# A helical minibinder against a bacterial four-helix bundle

Let's begin with a tryptophan. It sits on a helix of our target, a bacterial four-helix bundle protein, offering a broad aromatic surface among arginines and lysines. Our binder is a 71-residue minibinder with two helices. Every structure and every change in binding you'll hear about is predicted, not measured.

Here is the target: MVNEPNEFYDTNRDFTSLEAWRKCREVKLFFSNKILPCLPKEEKFNLDFQIRKASVSSTANVSERYGRYHYQEGIQFYRISRASLYELKDHLISCFDFKYIGIELKQEGEGLLETAKKTLNGYINFVKSKIK

And here is the starting design: SEEEDEDEEELKEEEKEFLKEQREDLKEHMKYIKKLIKSAKKKGNFDYAKYAKDYYNEVKKQYLKIVKLLN

The two are predicted to dock like this:
Amino acid sequence: MVNEPNEFYDTNRDFTSLEAWRKCREVKLFFSNKILPCLPKEEKFNLDFQIRKASVSSTANVSERYGRYHYQEGIQFYRISRASLYELKDHLISCFDFKYIGIELKQEGEGLLETAKKTLNGYINFVKSKIK
Amino acid sequence: SEEEDEDEEELKEEEKEFLKEQREDLKEHMKYIKKLIKSAKKKGNFDYAKYAKDYYNEVKKQYLKIVKLLN
């Protein structure tokens, strides 16, 4: 039987961590480039700020993983990033309900958010299998 | 112990590049928050300005951790 613990560990760790960051970055750039320009000035301290904060939180908390060596210490940051994606989904819905964006942008954002969430869930589930 | 259970790995070039991008993104976000604080104070929103200042400090902590990882 071929021993694959090192290959499995390196492949899963590198792929999941870096891929999670990339998907969160795609979400952040989508909001920054396509959603925020649609907001009126009146949202400056509300939706505009909350979207920027949650967008940065989604990528920044994935980055915290690289300063953490234990699975239990690292998993909480992926959970924070995931919570930020749920916040962004709520904000996207609000942007649609307030008529700041149309259905096409809402659907595009929902797809990006779902993909990022699935990627984070995959890593969270993997790490949970490593915690006693 | 934690040291006994962990392999220390050198950062791959691709990982360094994404951390550099995240560093710059956090730096830009800090500049945005500074402008937000100033705007809130000018409008008399002092509670909001305090909240934004606390948030600025949290982002700064994240920024500095990435700077340390890259050095």

That tryptophan is the target's Trp21, and the binder's first helix passes it with Phe18, Glu21 and Gln22. Farther along, both binder helices meet the target's Phe45, in a loop, and Phe49, in a helix. A script chooses the swaps, and each candidate is built on the running best and compared with it.

## Lys43Trp

We try Lys43Trp, and predicted binding drops. The binder's Lys43, on the first helix, rests against the target's Phe45. You might expect a tryptophan to stack there, but it finds no lasting contact. Perhaps the rigid ring cannot settle where the flexible lysine does. We keep lysine.

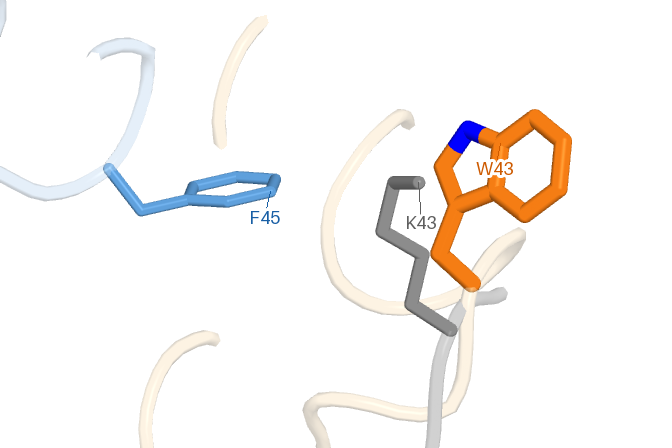
Lys43Trp beside the target's Phe45, with the old side chain gray, the new one orange and target residues blue. Here and below, any dashes link polar atoms that lie close in one sampled model; some don't hold up in repeat predictions, and the text doesn't count them.

## Lys65Arg

Against the running best, Lys65Arg wins on predicted affinity. On the binder's second helix, Lys65 forms a salt bridge with the target's Glu64 but sits near the like-charged Arg68. Arginine keeps the bridge, and in this structure the close approach to Arg68 is gone. Its broad guanidinium group may simply meet the glutamate better. Elsewhere, the binder's Ser39 replaces Ala40 against the target's Phe45. This becomes the running best.

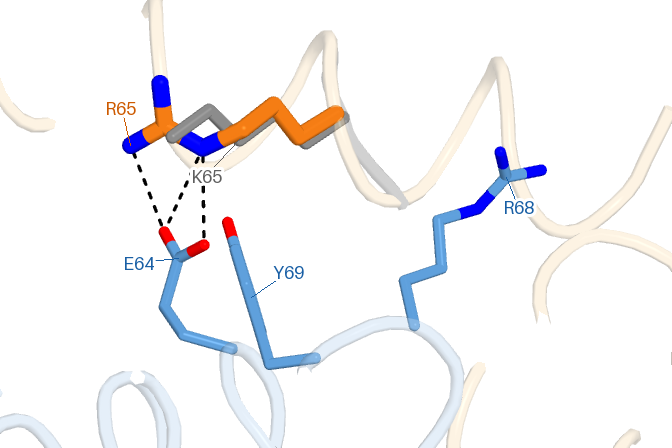
Lys65Arg with the target's Glu64, Arg68 and Tyr69.

## Asp7Ser

Asp7Ser probably makes no difference to binding. This position is early in the binder's first helix, and neither side chain keeps in touch with the target, so there is little to gain or lose. Aspartate stays.

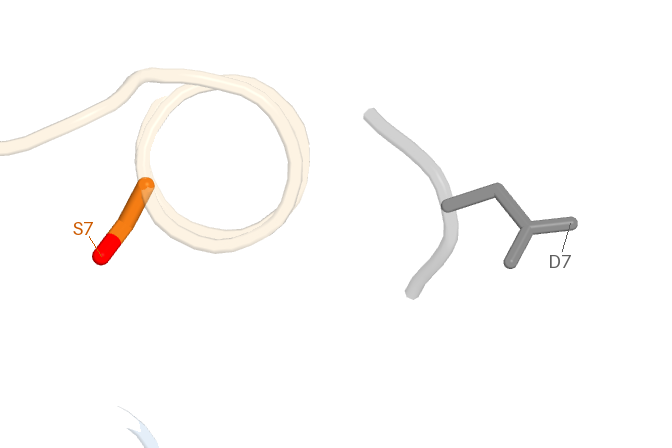
Asp7Ser, with the old binder laid onto the new pose and no target residue near enough to draw.

## Glu14Gly

Per the model, binding after Glu14Gly moves sharply downward. The binder's Glu14 does two jobs from the first helix: it leans against the target's Leu18 and forms a salt bridge with Arg22. Glycine, with no side chain, does neither. It also tends to loosen helices, which may add to the cost. We keep glutamate.

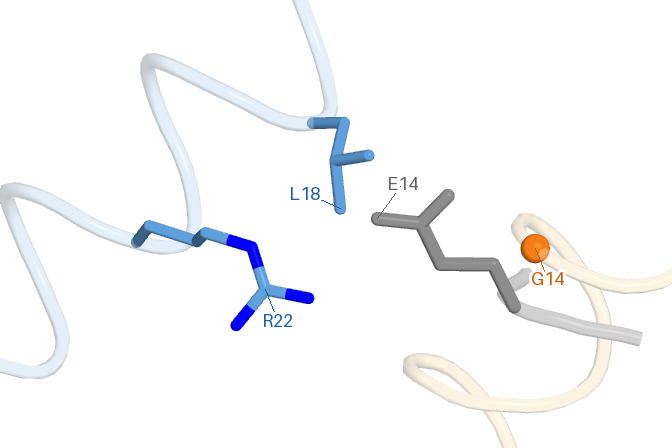
Glu14Gly with the target's Leu18 and Arg22.

## His29Asp

Adding His29Asp to the binder should make binding much weaker. His29, in the binder's first helix, lies against the target's Arg52 and Val56. An acid near an arginine sounds attractive, yet the variant cannot be placed reliably on the target, so we have no new contacts to read. My inference is that a small charged group is a poor substitute for a ring beside a valine. Histidine stays.

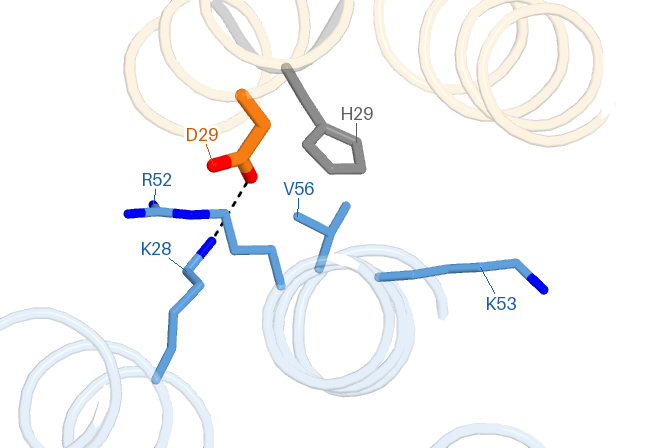
His29Asp with the target's Lys28, Arg52, Lys53 and Val56.

## Glu21Asp/Lys43Thr

Next we try Glu21Asp/Lys43Thr, and binding falls, per the model. The binder's Glu21 lies along the target's Trp21 and Arg25, pairing with the arginine's charge. Aspartate, one carbon shorter, loses that bridge and only grazes the tryptophan. The binder's Thr43 likewise just brushes the target's Phe45. Both swaps give up reach, but we can't divide the blame, and we keep neither.

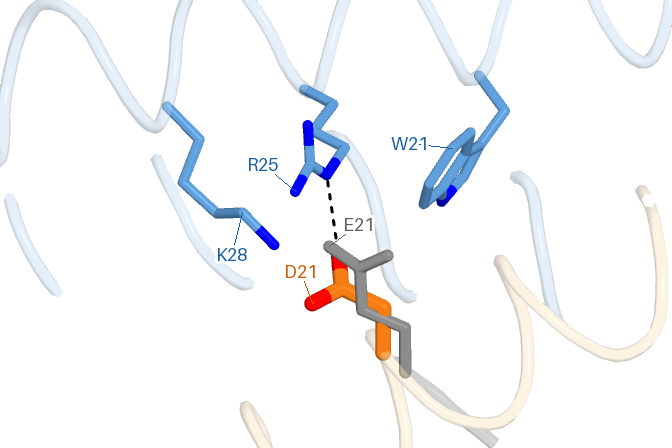
Glu21Asp with the target's Trp21, Arg25 and Lys28.

## Glu15Asp/Tyr32Ala

Against the running best, Glu15Asp/Tyr32Ala loses heavily on predicted affinity. The binder's Glu15 touches and hydrogen-bonds to the target's Tyr66, though it sits near the like-charged Asp14. The binder's Tyr32 covers the target's Phe49 and Arg52. With both cut back, no dependable arrangement of the complex emerges. Removing a whole ring looks costly, but either swap could be responsible. Both are dropped.

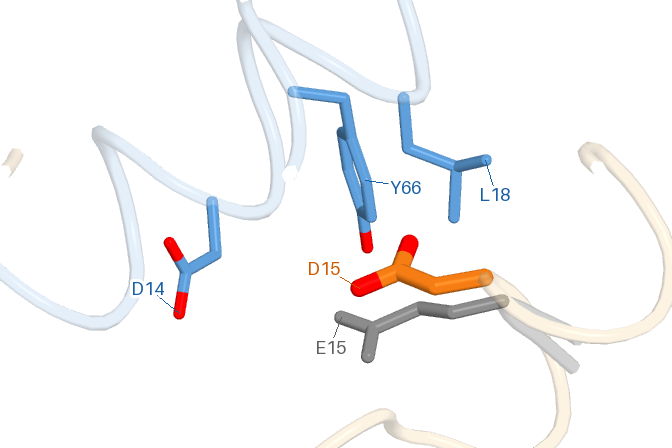
Glu15Asp, with the variant laid onto the earlier design's pose, beside the target's Asp14, Leu18 and Tyr66.

## Tyr48Arg

Tyr48Arg probably impairs binding. From the binder's second helix, Tyr48 presses against the target's Phe45 and hydrogen-bonds to its backbone. Arginine still touches the phenylalanine, but the hydrogen bond goes, as does the contact between the binder's Lys43 and that ring. Tyrosine seems to suit this loop by offering a flat face and a well-placed hydroxyl together, and we retain it.

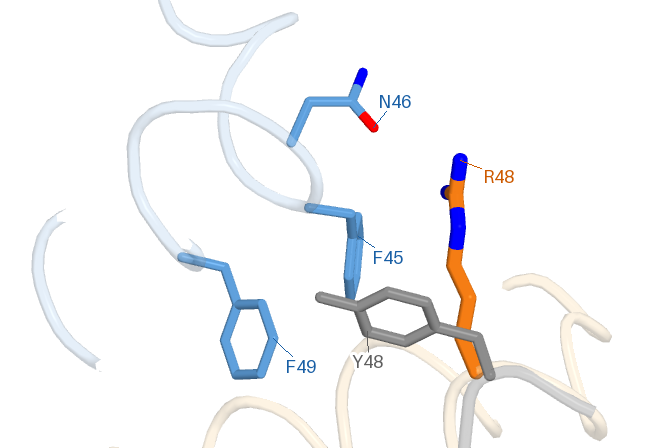
Tyr48Arg with the target's Phe45, Asn46 and Phe49.

## His29Asn

Per the model, His29Asn sends binding steeply downward. Asparagine keeps the binder's contact with the target's Val56 but loses Arg52, and a new contact between the binder's Tyr48 and the target's Phe49 doesn't compensate. This side chain is neutral, so charge is unlikely to be the whole story with aspartate. Both lack histidine's ring and reach. We stay with histidine.

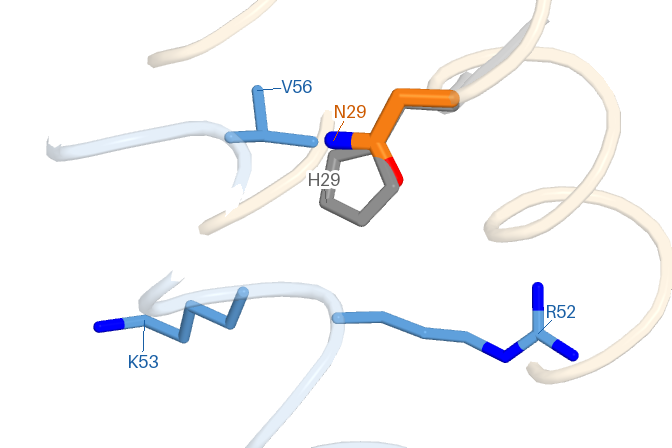
His29Asn with the target's Arg52, Lys53 and Val56.

## Gln22Leu/Asp25Asn

Adding Gln22Leu/Asp25Asn should weaken binding greatly. The binder's Gln22 hydrogen-bonds to the target's Trp21 and Thr59 and touches Ala60; leucine retains only the alanine contact. About a turn along, the binder's Asp25 forms a salt bridge with the target's Lys28, which neutral asparagine scarcely meets. Neighboring polar interactions vanish together, so we can't tell which matters more. Neither swap is kept.

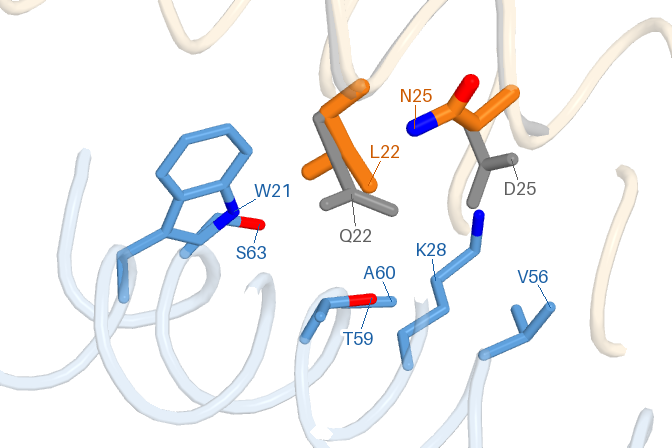
Gln22Leu/Asp25Asn with the target's Trp21, Lys28, Val56, Thr59, Ala60 and Ser63.

## Glu6Gln

We try Glu6Gln, and modelled binding holds steady. In the running best, the binder's Glu6 only skims the target's Gly67, while glutamine settles against Tyr69. A new contact at the fringe of an interface need not buy anything. Glutamate remains.

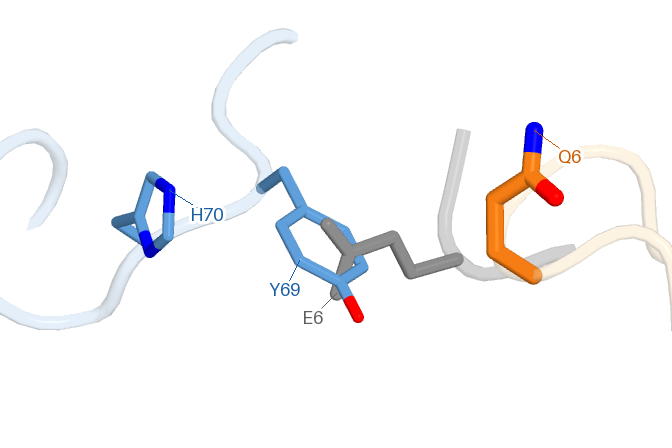
Glu6Gln with the target's Tyr69 and His70.

## Asp25Tyr/Leu36Phe

Against the running best, Asp25Tyr/Leu36Phe loses by a wide margin on computed affinity. The binder's Tyr25 touches the target's Lys28 and Val56 but cannot form the salt bridge. The binder's Phe36 meets the target's Phe45 and Phe49, just as leucine does. Hydrogen bonds also reshuffle: the binder gains them to the target's Lys28 and Asp48, and loses them to Tyr66, Trp21 and Lys44. Lost charge pairing and extra bulk are both plausible causes. We discard the pair.

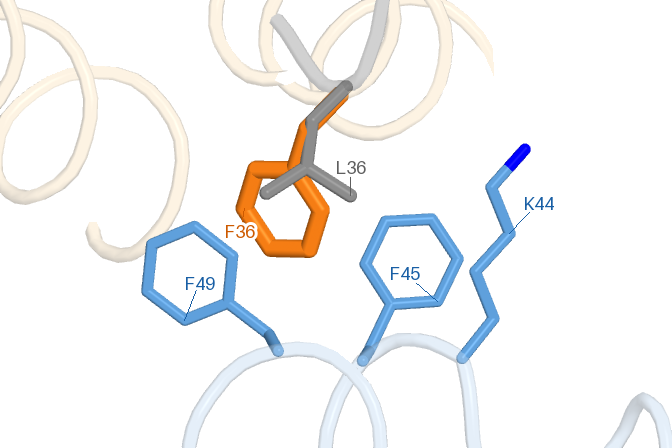
Leu36Phe with the target's Lys44, Phe45 and Phe49.

## Asp25Met/Lys68Leu

Asp25Met/Lys68Leu probably impairs binding severely. The binder's Met25 trades the salt bridge for glancing contacts with the target's Lys28, Val56, Thr59 and Ala60. Position 68, on the binder's second helix, has no persistent target contact before or after. Suspicion therefore falls on losing the aspartate, though an effect of leucine on the binder itself remains possible. Neither goes forward.

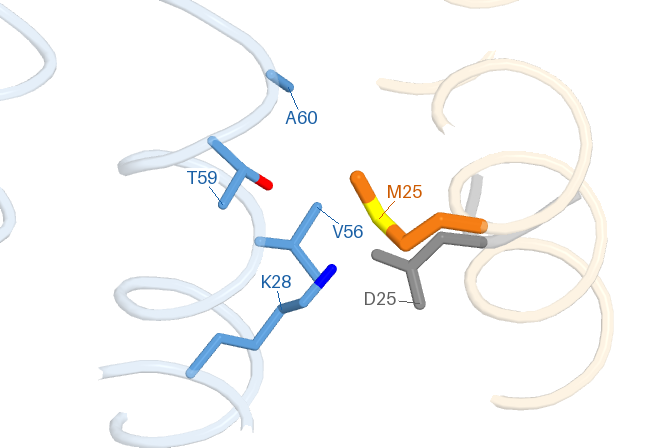
Asp25Met with the target's Lys28, Val56, Thr59 and Ala60.

## Asp25Arg/Tyr51Ile

Per the model, binding after Asp25Arg/Tyr51Ile moves far downward. Arginine puts a positive charge where the binder's aspartate pairs with the target's Lys28. On the binder's second helix, isoleucine replaces a ring that rests against the target's Phe49. The resulting placement is too uncertain to interpret, so repulsion and lost packing are only hypotheses. The running best stands.

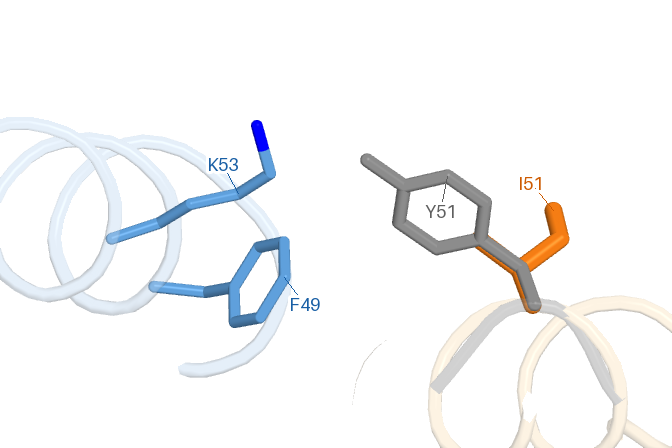
Tyr51Ile, with the variant laid onto the earlier design's pose, beside the target's Phe49 and Lys53.

## Leu11Ile/Gln22Phe

Adding Leu11Ile/Gln22Phe should make binding weaker. The binder's Leu11 hardly reaches the target's Tyr66, whereas isoleucine meets Asp14 and Leu18. The binder's Phe22 lies against the target's Ala60 and Ser63, without glutamine's hydrogen bonds. The whole binder shifts, and its Glu15 loses the hydrogen bond to the target's Tyr66. A large ring may be awkward here, but the swaps aren't separated. We leave both behind.

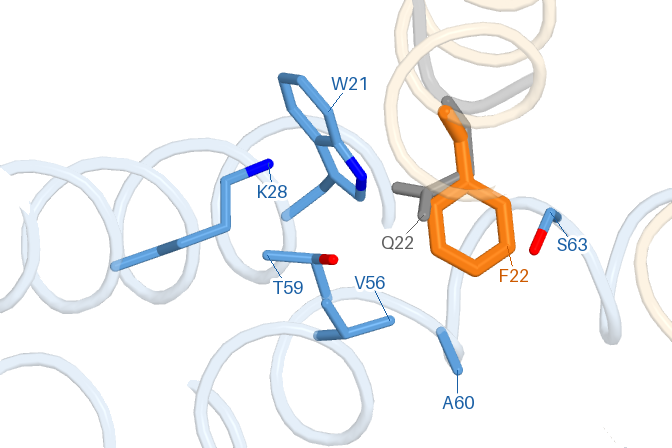
Gln22Phe with the target's Trp21, Lys28, Val56, Thr59, Ala60 and Ser63.

## Leu26Val/Leu36Val

We try Leu26Val/Leu36Val, and predicted binding declines. The binder's position 26 grazes the target's Val56 and Ala60 either way, and Val36 still meets the target's Phe45 and Phe49. The changes are around them. The binder's Tyr32 gains contacts, including one with the target's Phe45, but its Lys43 and Tyr48 stop resting on that ring, and its Ser39 loses a hydrogen bond to the target's Lys44. Shorter side chains may unsettle this corner. Both leucines stay.

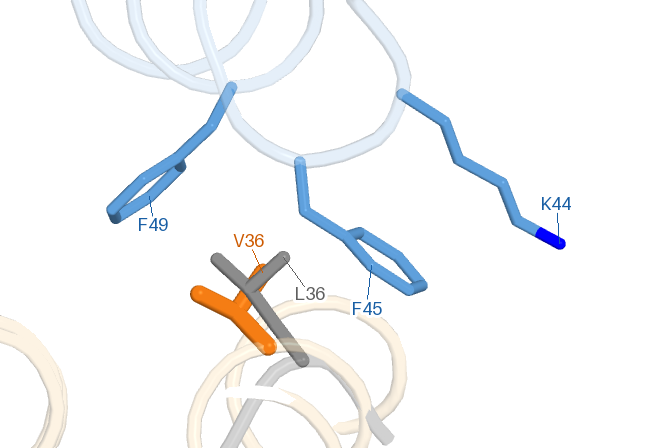
Leu36Val with the target's Lys44, Phe45 and Phe49.

## Phe18Met/Gln22Val

Against the running best, Phe18Met/Gln22Val wins on predicted affinity. The binder's Phe18 touches the target's Leu18 and Trp21; flexible methionine keeps these and extends to Ser63 and Tyr66. The binder's Val22 gives up glutamine's hydrogen bonds but nestles against the target's Trp21, Ala60 and Ser63. Elsewhere, the binder's Gln62 picks up the target's Glu64, while its Glu15 loses the hydrogen bond to the target's Tyr66.

So glutamine's hydrogen bonds are dispensable, at least in this combination. Compact valine may fit better than leucine or phenylalanine, but each arrives with a different partner, and the credit here belongs to the pair. Both swaps enter the running best.

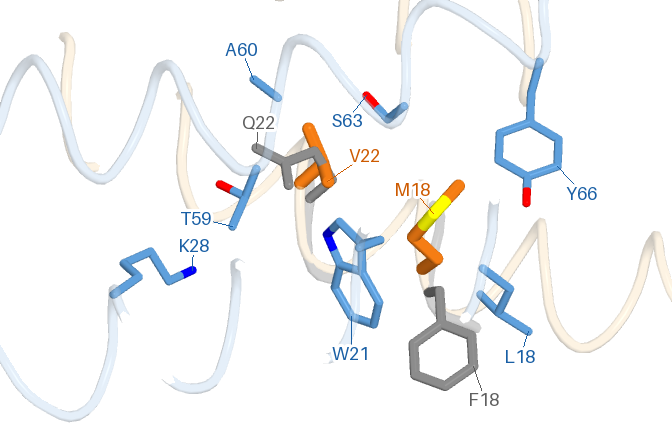
Phe18Met/Gln22Val with the target's Leu18, Trp21, Lys28, Thr59, Ala60, Ser63 and Tyr66.

## His29Thr

His29Thr probably impairs binding. The binder's threonine loses the target's Arg52 and makes only faint contact with Val56. A new hydrogen bond from the binder's Tyr32 to the target's Asp48 doesn't make up the difference. As with aspartate and asparagine, a smaller side chain seems unable to span the gap. We hold on to histidine.

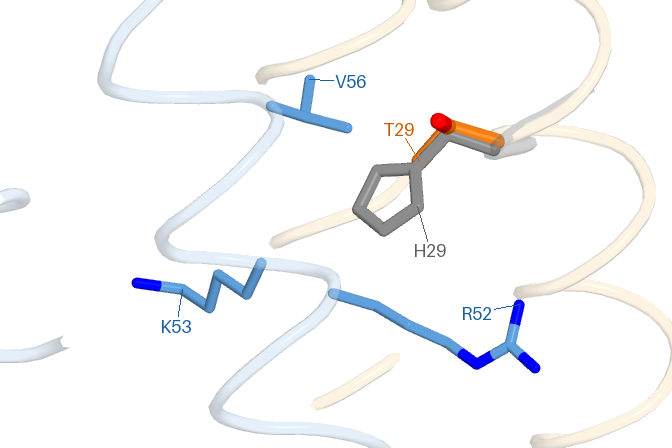
His29Thr with the target's Arg52, Lys53 and Val56.

## Glu3Phe

Per the model, binding after Glu3Phe moves neither up nor down. This position is in the loop at the binder's N-terminus, and neither residue holds a target contact. A hydrophobic ring presumably needs something to lie against before it can help. We keep glutamate.

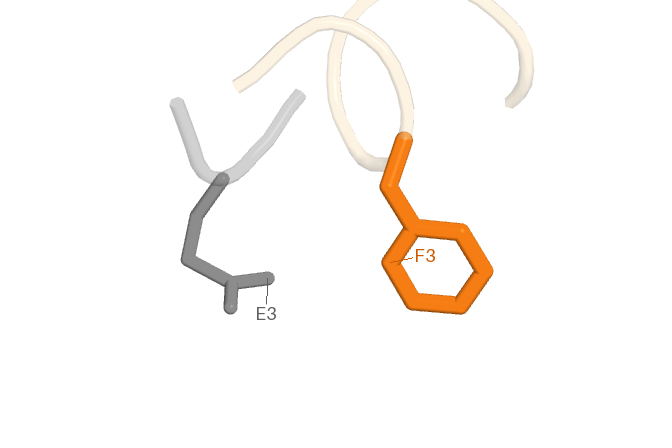
Glu3Phe, with the old binder laid onto the new pose and no target residue near enough to draw.

## What this target wants from a binder

The best design overall carries Phe18Met/Gln22Val/Lys65Arg. It is predicted to bind better than the start, and its interface is modelled with confidence.

Here is its sequence: SEEEDEDEEELKEEEKEMLKEVREDLKEHMKYIKKLIKSAKKKGNFDYAKYAKDYYNEVKKQYLRIVKLLN

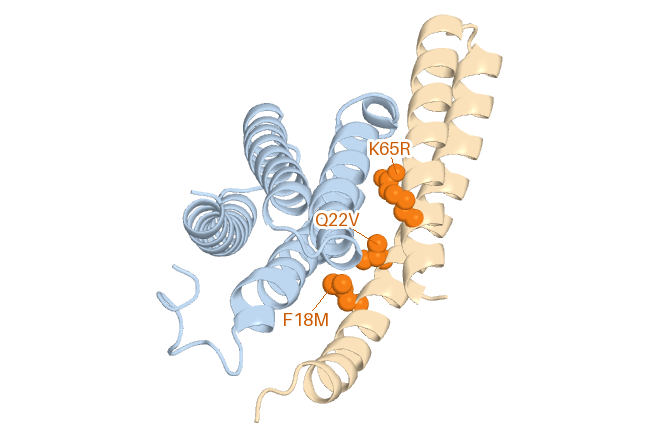
The whole final complex, with the target pale blue, the binder pale orange and the side chains that differ from the start as orange spheres.

Around the target's Trp21, the predictions favor flexible and compact nonpolar side chains together, the binder's Met18 and Val22. They favor acids facing the nearby positive charges: the binder's Glu14, Glu21 and Asp25 pair with the target's Arg22, Arg25 and Lys28, respectively. Only Glu14 is tested alone, although every candidate that replaces Asp25 fares far worse. In the final structure, the binder's Glu15 also pairs with the target's Arg13.

In the middle, the predictions favor the binder's His29, spanning the target's Arg52 and Val56. Around the target's Phe45 and Phe49, they favor keeping the binder's cluster of Tyr32, Leu36, Lys43, Tyr48 and Tyr51, with single-swap evidence for Lys43 and Tyr48. The binder's Tyr55 joins in, untested. Opposite the target's Glu64, they prefer arginine to lysine at binder position 65. The target's Arg68 is close again in the final structure, so relief of repulsion is a doubtful explanation.

What should you avoid? The predictions discourage shrinking His29, removing or shortening the bridging acids, and assuming that a bigger ring will grip better. The swaps tried at binder positions 3, 6 and 7 leave predicted binding about the same, so effort seems better spent where the two proteins meet closely.